# Reading an antibody interface on a bacterial MoaD/ThiS family protein

The starting design was an antibody Fv, with a heavy chain (HC) and a light chain (LC), set against a bacterial MoaD/ThiS family protein. All structures and outcomes here were computed, and none came from an assay.

Target sequence: MHIVVRLHGSFRVGRFREELRPYPEGTTAAQVVLDLDIPLNQPDIVIVNDERATLDRVLRDGDLLALFPLVAGG

Starting design: VH: EVKLEESGGGLVQPGGSMKLSCVASGFTYDDYSFNWVRQSPEKGLEWVAEIKHEDDKFVTYYAESVKGRFTISSDKSKRSVYLQMNNLRAEDTGIYFCSLTVMLYAYWGQGTLVTVSS VL: QAVVTQESALTTSPGETVTLTCRSSTGAIRSLKDANWVQEKPDHLFTGLIGGYGTRIPGVPARFSGSLIGDKAALTITGAQTDDEAIYFCALRLNNQWVFGGGTKLTVL

Folding the sequences together gives this model.
């Protein structure tokens, strides 16, 4: 299956803004995060197809996964 | 903590010009947008203009009521946004707020008063 | 011209749950991606509450939540407090422009 992965903030450094990526059927958002070499405790907001989700969300073909780190305030 | 400070408001005659400034602090991301929003008793809150930064590019958007008269601009290194207002009308009178959107969150300044009166 | 419609006024009591709604004249709201909520207190003090995708802005009390209810964006205050008496504005991004509602005056008695 193919997932559109969109990264925000510091997650883009050394990676990408948005990319269509192949994954096996049944891949979770957590597995995509680990594939990107992002520690599981760093995503603060996880979005799948314009809905808030959690890292245990099972992804489907054509899903858009957006990942946001915690905003570093002053 | 994200903080915004507007300046440059005051009294101006119809047909005159004015430039508003806003400086933001307390954020480090390169993707963000500034908005100018004005408040008046007659119209409530009215969005005026946006400058949206993504990577090394930006896009501007304007309300129809200000197109051709107002110009939004920014200085990314100073985390600042400006609103150049030309050919001012009495209907432009209001409190002008700078708003910053970064990482889904919208932050607001305390406003600067613009009065357009003869 | 897109219009964003909110209740003009609502009254609640301390400890009660109250829900404010936000509707677009252009059609059903299908996503909270570009639906924001902001609070106004005297004198013209604006505080963002809910940002994109119904996210609560850092520092905003947990009693405030943003959601999609049917075709409308909604702000729910769970356990209202007297300090929540304020005007609440919804803002929607419609055709690359932000459109504010008229605001809801919330009274807490």

Numbering runs sequentially along each chain, and residues without an HC or LC label belong to the target.

In CDR-H3, HC Met103 lay against His8, Gly9, Phe68, Pro69 and Val71, with HC Leu104 on Ile45 and Phe68. HC Asp31, HC Glu54 and HC Asp55 formed salt bridges with Arg17, and HC Asp31 also reached Arg12. From CDR-L2, LC Tyr53 rested on Ile47 and hydrogen-bonded to Asp50. Each mutant was built on, and compared with, the best design so far, called the reference.

## 1. HC 103 and HC 104

Given HC methionine 103 to tyrosine and HC leucine 104 to tryptophan, the model expected diminished binding. The original pair had covered the largely hydrophobic patch around Phe68, whereas the mutant could not be placed reliably. Two larger rings may have crowded the patch, but neither could be blamed individually.

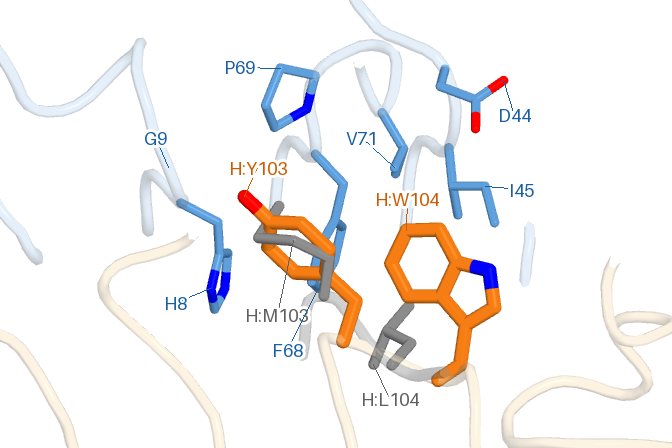
HC methionine 103 to tyrosine and HC leucine 104 to tryptophan, with old side chains gray, new ones orange and target residues, including His8, Ile45 and Phe68, blue. Each close-up shows one of several predicted models, with close polar atoms joined by dashes; some don't hold up in repeat predictions, and the text doesn't count them.

## 2. HC 102 and LC 54

With HC valine 102 to histidine and LC glycine 54 to lysine, the complex was predicted to hold far less tightly than the reference. HC Val102, in CDR-H3, had made no lasting contact, and LC Gly54, in CDR-L2, only grazed Arg52. No dependable pose emerged. Lysine might have been repelled by that arginine, though this remained a guess.

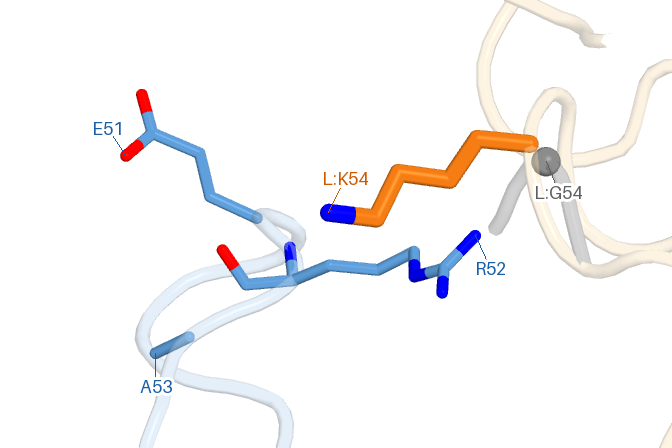
LC glycine 54 to lysine, overlaid on the earlier pose near Glu51, Arg52 and Ala53.

## 3. HC 29 and HC 105

The mutant carrying HC tyrosine 29 to glutamate and HC tyrosine 105 to arginine engaged the target more strongly than the reference in the model. HC Arg105, in CDR-H3, kept the tyrosine's contact with Val71 and added a salt bridge to Asp44. HC Glu29, in CDR-H1, gave up contacts with Gly9, Leu70 and Val71, while LC Ser31 gained a hydrogen bond to the Asp50 backbone. The new charge pair was a plausible explanation, but was not tested alone. Both substitutions were carried forward.

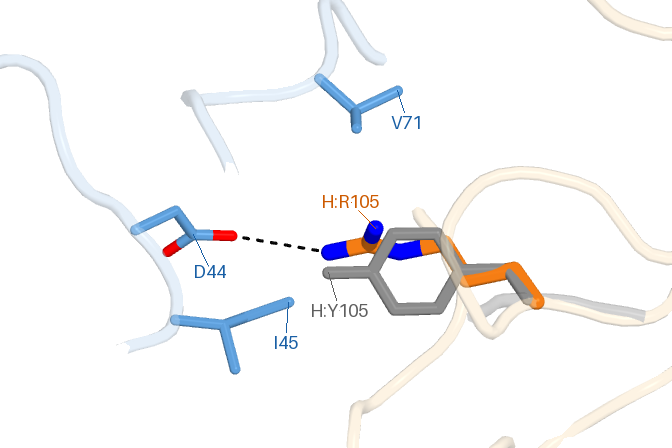
HC tyrosine 105 to arginine, with Asp44, Ile45 and Val71.

## 4. HC 103 and HC 104

After HC methionine 103 to tyrosine and HC leucine 104 to phenylalanine, predicted affinity increased. HC Tyr103 kept His8, Phe68 and Pro69 and hydrogen-bonded to the Gly9 backbone, while HC Phe104 covered Ile45 and Phe68. The pose shifted, bringing HC Glu29 against Val71 and Ala72, with a hydrogen bond to the latter's backbone. The links from HC Asp31 to Arg17 and LC Ser31 to the Asp50 backbone were lost.

Phenylalanine may have fitted where tryptophan in mutant 1 did not, although the backgrounds also differed. This mutant became the reference.

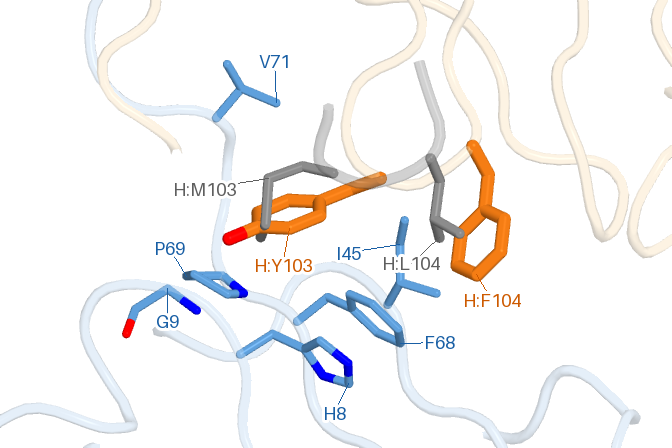
HC methionine 103 to tyrosine and HC leucine 104 to phenylalanine, with His8, Gly9, Ile45 and Phe68.

## 5. HC 28 and LC 55

Given HC threonine 28 to arginine and LC threonine 55 to glutamate, the model expected weaker binding. HC Arg28, in CDR-H1, made fuller contact with Ala72. LC Glu55, in CDR-L2, stayed on Ile45 and replaced a hydrogen bond to Arg52 with a salt bridge. However, LC Tyr53 lost its contact with Arg52, so the new pairing may have come at a neighbor's expense.

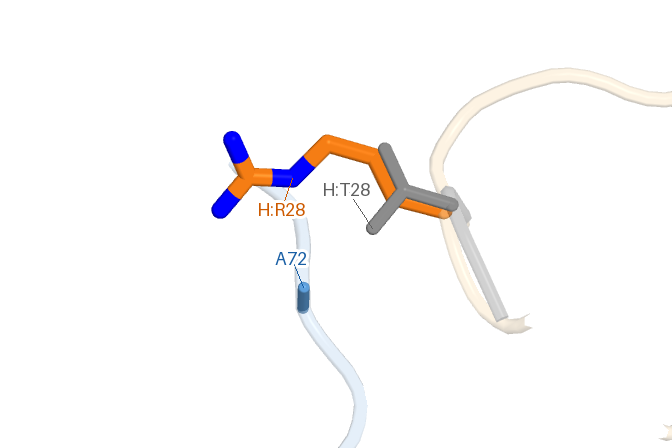
HC threonine 28 to arginine, beside Ala72.

## 6. HC 29 and LC 55

With HC glutamate 29 to valine and LC threonine 55 to methionine, the modelled complex was less tight than the reference. Valine still touched Val71 but lost Ala72, having no polar group to bond with its backbone. Methionine lay against Ile45 and Arg52 without the threonine's hydrogen bond, and LC Tyr53 again lost Arg52. Either substitution could have been responsible.

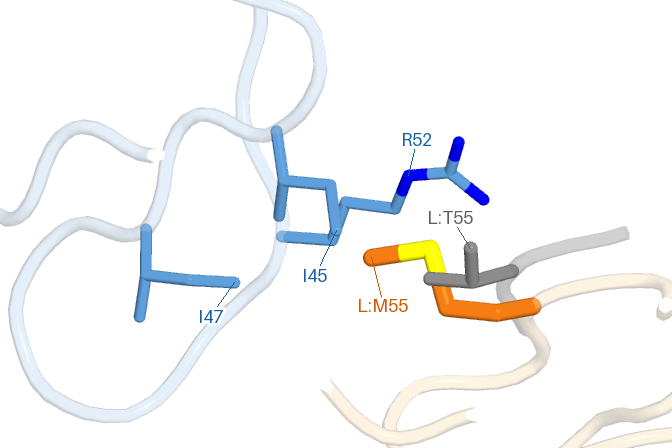
LC threonine 55 to methionine, with Ile45, Ile47 and Arg52.

## 7. HC 103

The HC tyrosine 103 to leucine mutant was predicted to engage the target far less strongly than the reference. Leucine touched only Val71, abandoning His8, Phe68, Pro69 and the Gly9 hydrogen bond. HC Glu29 and HC Val102 also lost packing against the target's C-terminal tail. Hydrophobicity alone was apparently insufficient: the branched leucine seemed to lack the reach of tyrosine or the original methionine.

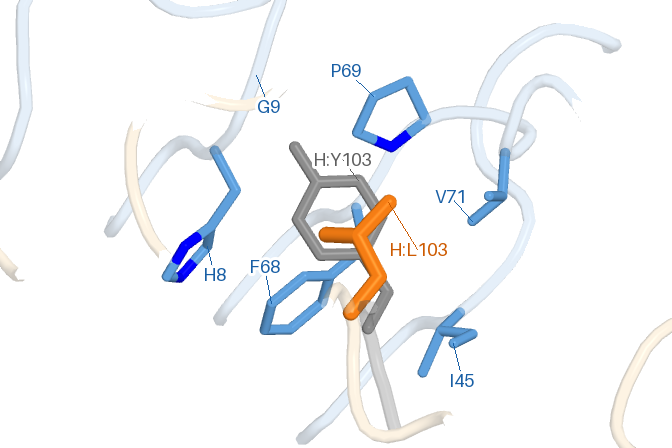
HC tyrosine 103 to leucine, with His8, Gly9, Phe68, Pro69 and Val71.

## 8. HC 31

Following HC aspartate 31 to glutamate, computed affinity rose. This CDR-H1 residue kept its salt bridge to Arg12 and now also rested against His8 and hydrogen-bonded to it. With the charge unchanged, the extra methylene probably let the carboxylate serve both partners. The substitution joined the reference.

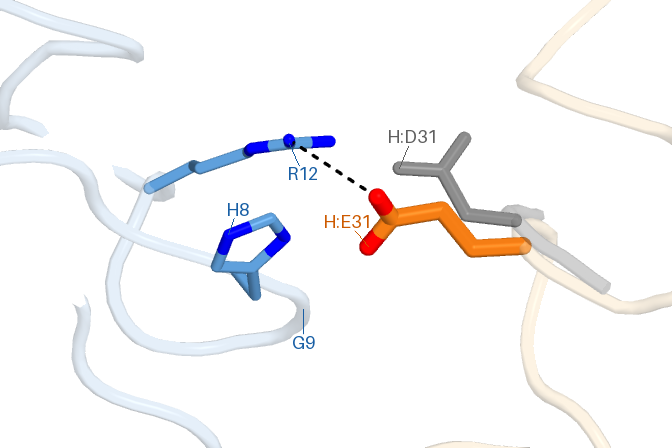
HC aspartate 31 to glutamate, with His8, Gly9 and Arg12.

## 9. HC 27 and HC 103

Given HC phenylalanine 27 to tryptophan and HC tyrosine 103 to glycine, the model expected greatly diminished binding. HC Phe27, in CDR-H1, had only brushed Val71 and Ala72, and tryptophan found no stable contact. Glycine vacated the tyrosine's whole site and merely skimmed Ile45. Losing that ring was the likelier cause, in keeping with mutant 7.

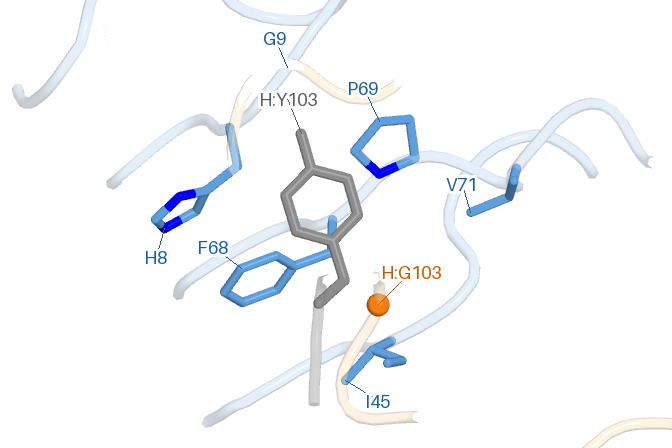
HC tyrosine 103 to glycine, with His8, Ile45, Phe68 and Val71.

## 10. HC 27 and HC 103

With HC phenylalanine 27 to leucine and HC tyrosine 103 to glycine, the complex was predicted to be much weaker than the reference. Leucine made no persistent contact, and glycine only grazed Ile45 and Val71. A new backbone hydrogen bond between LC Tyr53 and Arg52 did not compensate. Similar results with a larger and a smaller residue at HC 27 pointed toward the shared glycine, without isolating it.

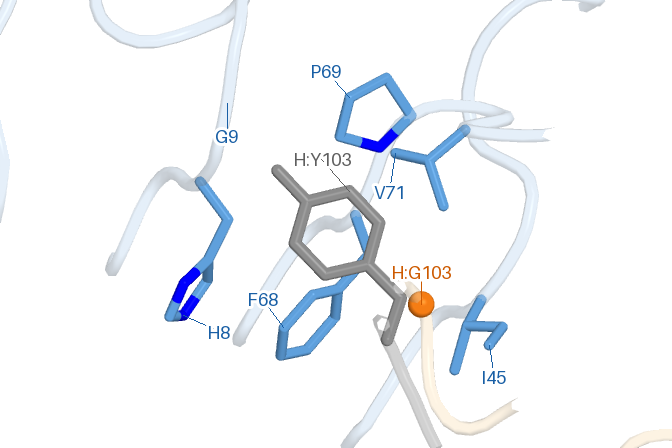
HC tyrosine 103 to glycine, with Gly9, Ile45, Pro69 and Val71.

## 11. HC 103 and LC 54

The mutant with HC tyrosine 103 to phenylalanine and LC glycine 54 to threonine engaged the target far more weakly than the reference in the model. Its placement was too uncertain for contacts to explain why. Phenylalanine lacked the hydroxyl that presumably bonded to Gly9. Equally, both mutants that replaced LC Gly54 lost a reliable pose, so that loop may have needed glycine's small size or flexibility.

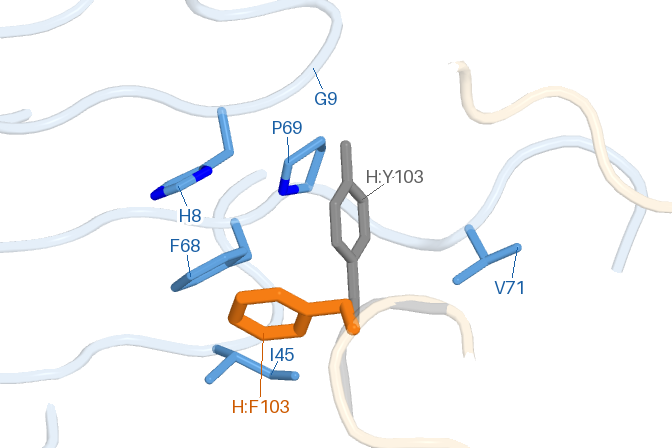
HC tyrosine 103 to phenylalanine, overlaid on the earlier pose with His8, Gly9 and Phe68.

## 12. LC 31 and LC 53

After LC serine 31 to aspartate and LC tyrosine 53 to tryptophan, predicted affinity decreased. Both original residues had hydrogen-bonded to Asp50, and neither replacement did. Aspartate, in CDR-L1, hardly reached Asp50, as might be expected of like charges. Tryptophan covered Ile47, Asp50 and Arg52 and added Glu51, but broader coverage apparently did not offset the lost bonds.

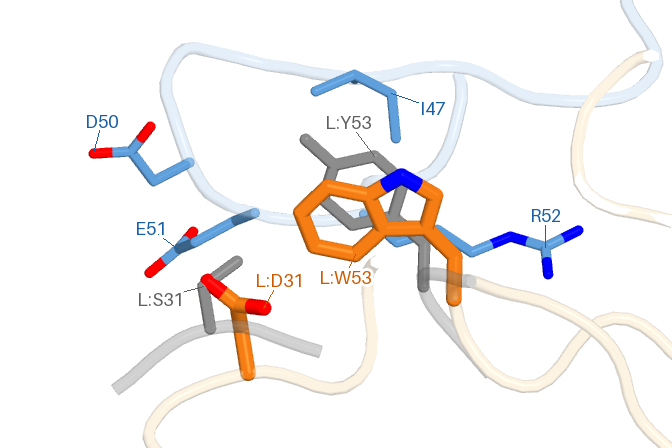
LC serine 31 to aspartate and LC tyrosine 53 to tryptophan, with Ile47, Asp50, Glu51 and Arg52.

## 13. LC 55

Given LC threonine 55 to serine, the model expected essentially unaltered binding. Threonine had touched Ile45 and hydrogen-bonded to Arg52, while serine only brushed them. Those contacts therefore seemed to contribute little, and the reference kept its threonine.

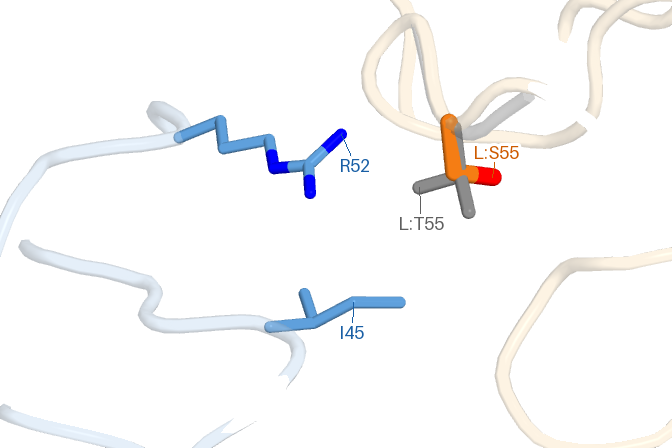
LC threonine 55 to serine, with Ile45 and Arg52.

## 14. HC 29 and HC 31

With HC glutamate 29 to aspartate and HC glutamate 31 to aspartate, the computed complex held less tightly than the reference. HC Asp29 lost Val71 and Ala72 and just skimmed Gly9. HC Asp31 kept Arg12 but lost His8, undoing the gain of mutant 8. Since the charges were conserved, length probably mattered, though the share due to HC 29 was unresolved.

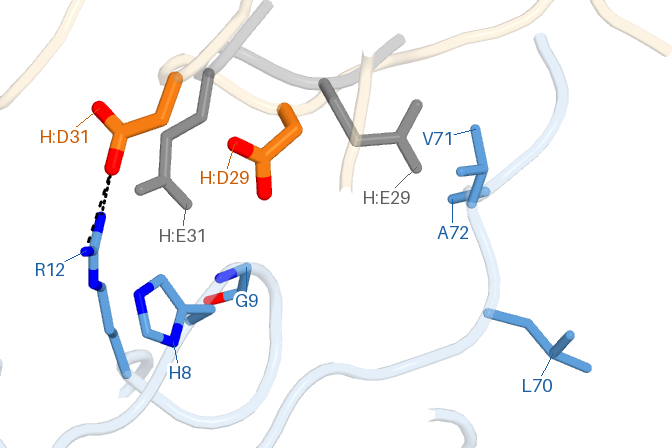
HC glutamate 29 and HC glutamate 31 each to aspartate, with His8, Arg12, Val71 and Ala72.

## 15. LC 53

The LC tyrosine 53 to methionine mutant was predicted to engage the target much less strongly than the reference. Methionine still touched Ile47 and Asp50, but lost Arg52 and the hydrogen bond to Asp50. The LC Ser31 bond to Asp50 disappeared too. Together with mutant 12, this suggested that the site benefited from both a ring against the arginine and a hydroxyl for the aspartate.

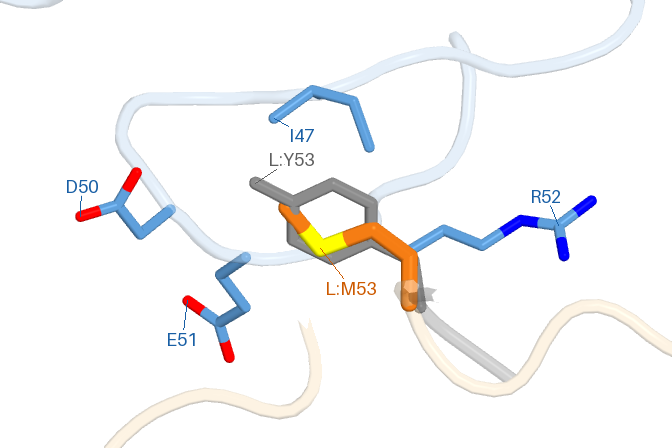
LC tyrosine 53 to methionine, with Ile47, Asp50 and Arg52.

## The final design and what the target asks for

The best design was mutant 8, carrying HC Glu29, HC Glu31, HC Tyr103, HC Phe104 and HC Arg105 with the original LC. It was predicted to bind far better than the starting design, with moderate confidence in the interface.

Final design: VH: EVKLEESGGGLVQPGGSMKLSCVASGFTEDEYSFNWVRQSPEKGLEWVAEIKHEDDKFVTYYAESVKGRFTISSDKSKRSVYLQMNNLRAEDTGIYFCSLTVYFRAYWGQGTLVTVSS VL: QAVVTQESALTTSPGETVTLTCRSSTGAIRSLKDANWVQEKPDHLFTGLIGGYGTRIPGVPARFSGSLIGDKAALTITGAQTDDEAIYFCALRLNNQWVFGGGTKLTVL

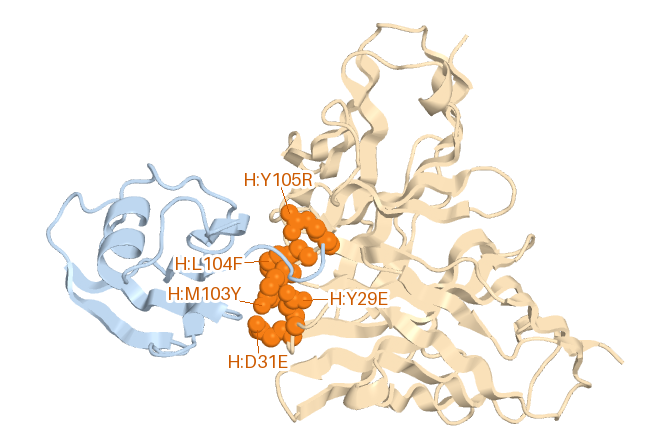
The whole final complex, with the target pale blue, the binder pale orange and side chains that differ from the start as orange spheres.

The predictions favored an interface carried by two tyrosines: HC Tyr103, spanning His8, Phe68, Pro69 and Val71 while bonding to Gly9, and LC Tyr53, covering Ile47 and Arg52 while bonding to Asp50. They also favored glutamate at HC 31, long enough to reach both His8 and Arg12. With less direct evidence, they supported phenylalanine at HC 104 over Ile45 and Phe68, arginine at HC 105 opposite Asp44, and glutamate at HC 29 along the tail. The acidic HC 54 and HC 55 paired with Arg12 and Arg17 but were never varied, and LC 55 accepted either threonine or serine.

The clearest things to avoid were leucine or glycine at HC 103, methionine at LC 53 and a shorter acid at HC 31. Paired substitutions also cautioned against replacing LC Gly54, putting an acid at LC 31 near Asp50, or adding bulk through tryptophan at HC 104 or LC 53 and longer side chains at LC 55.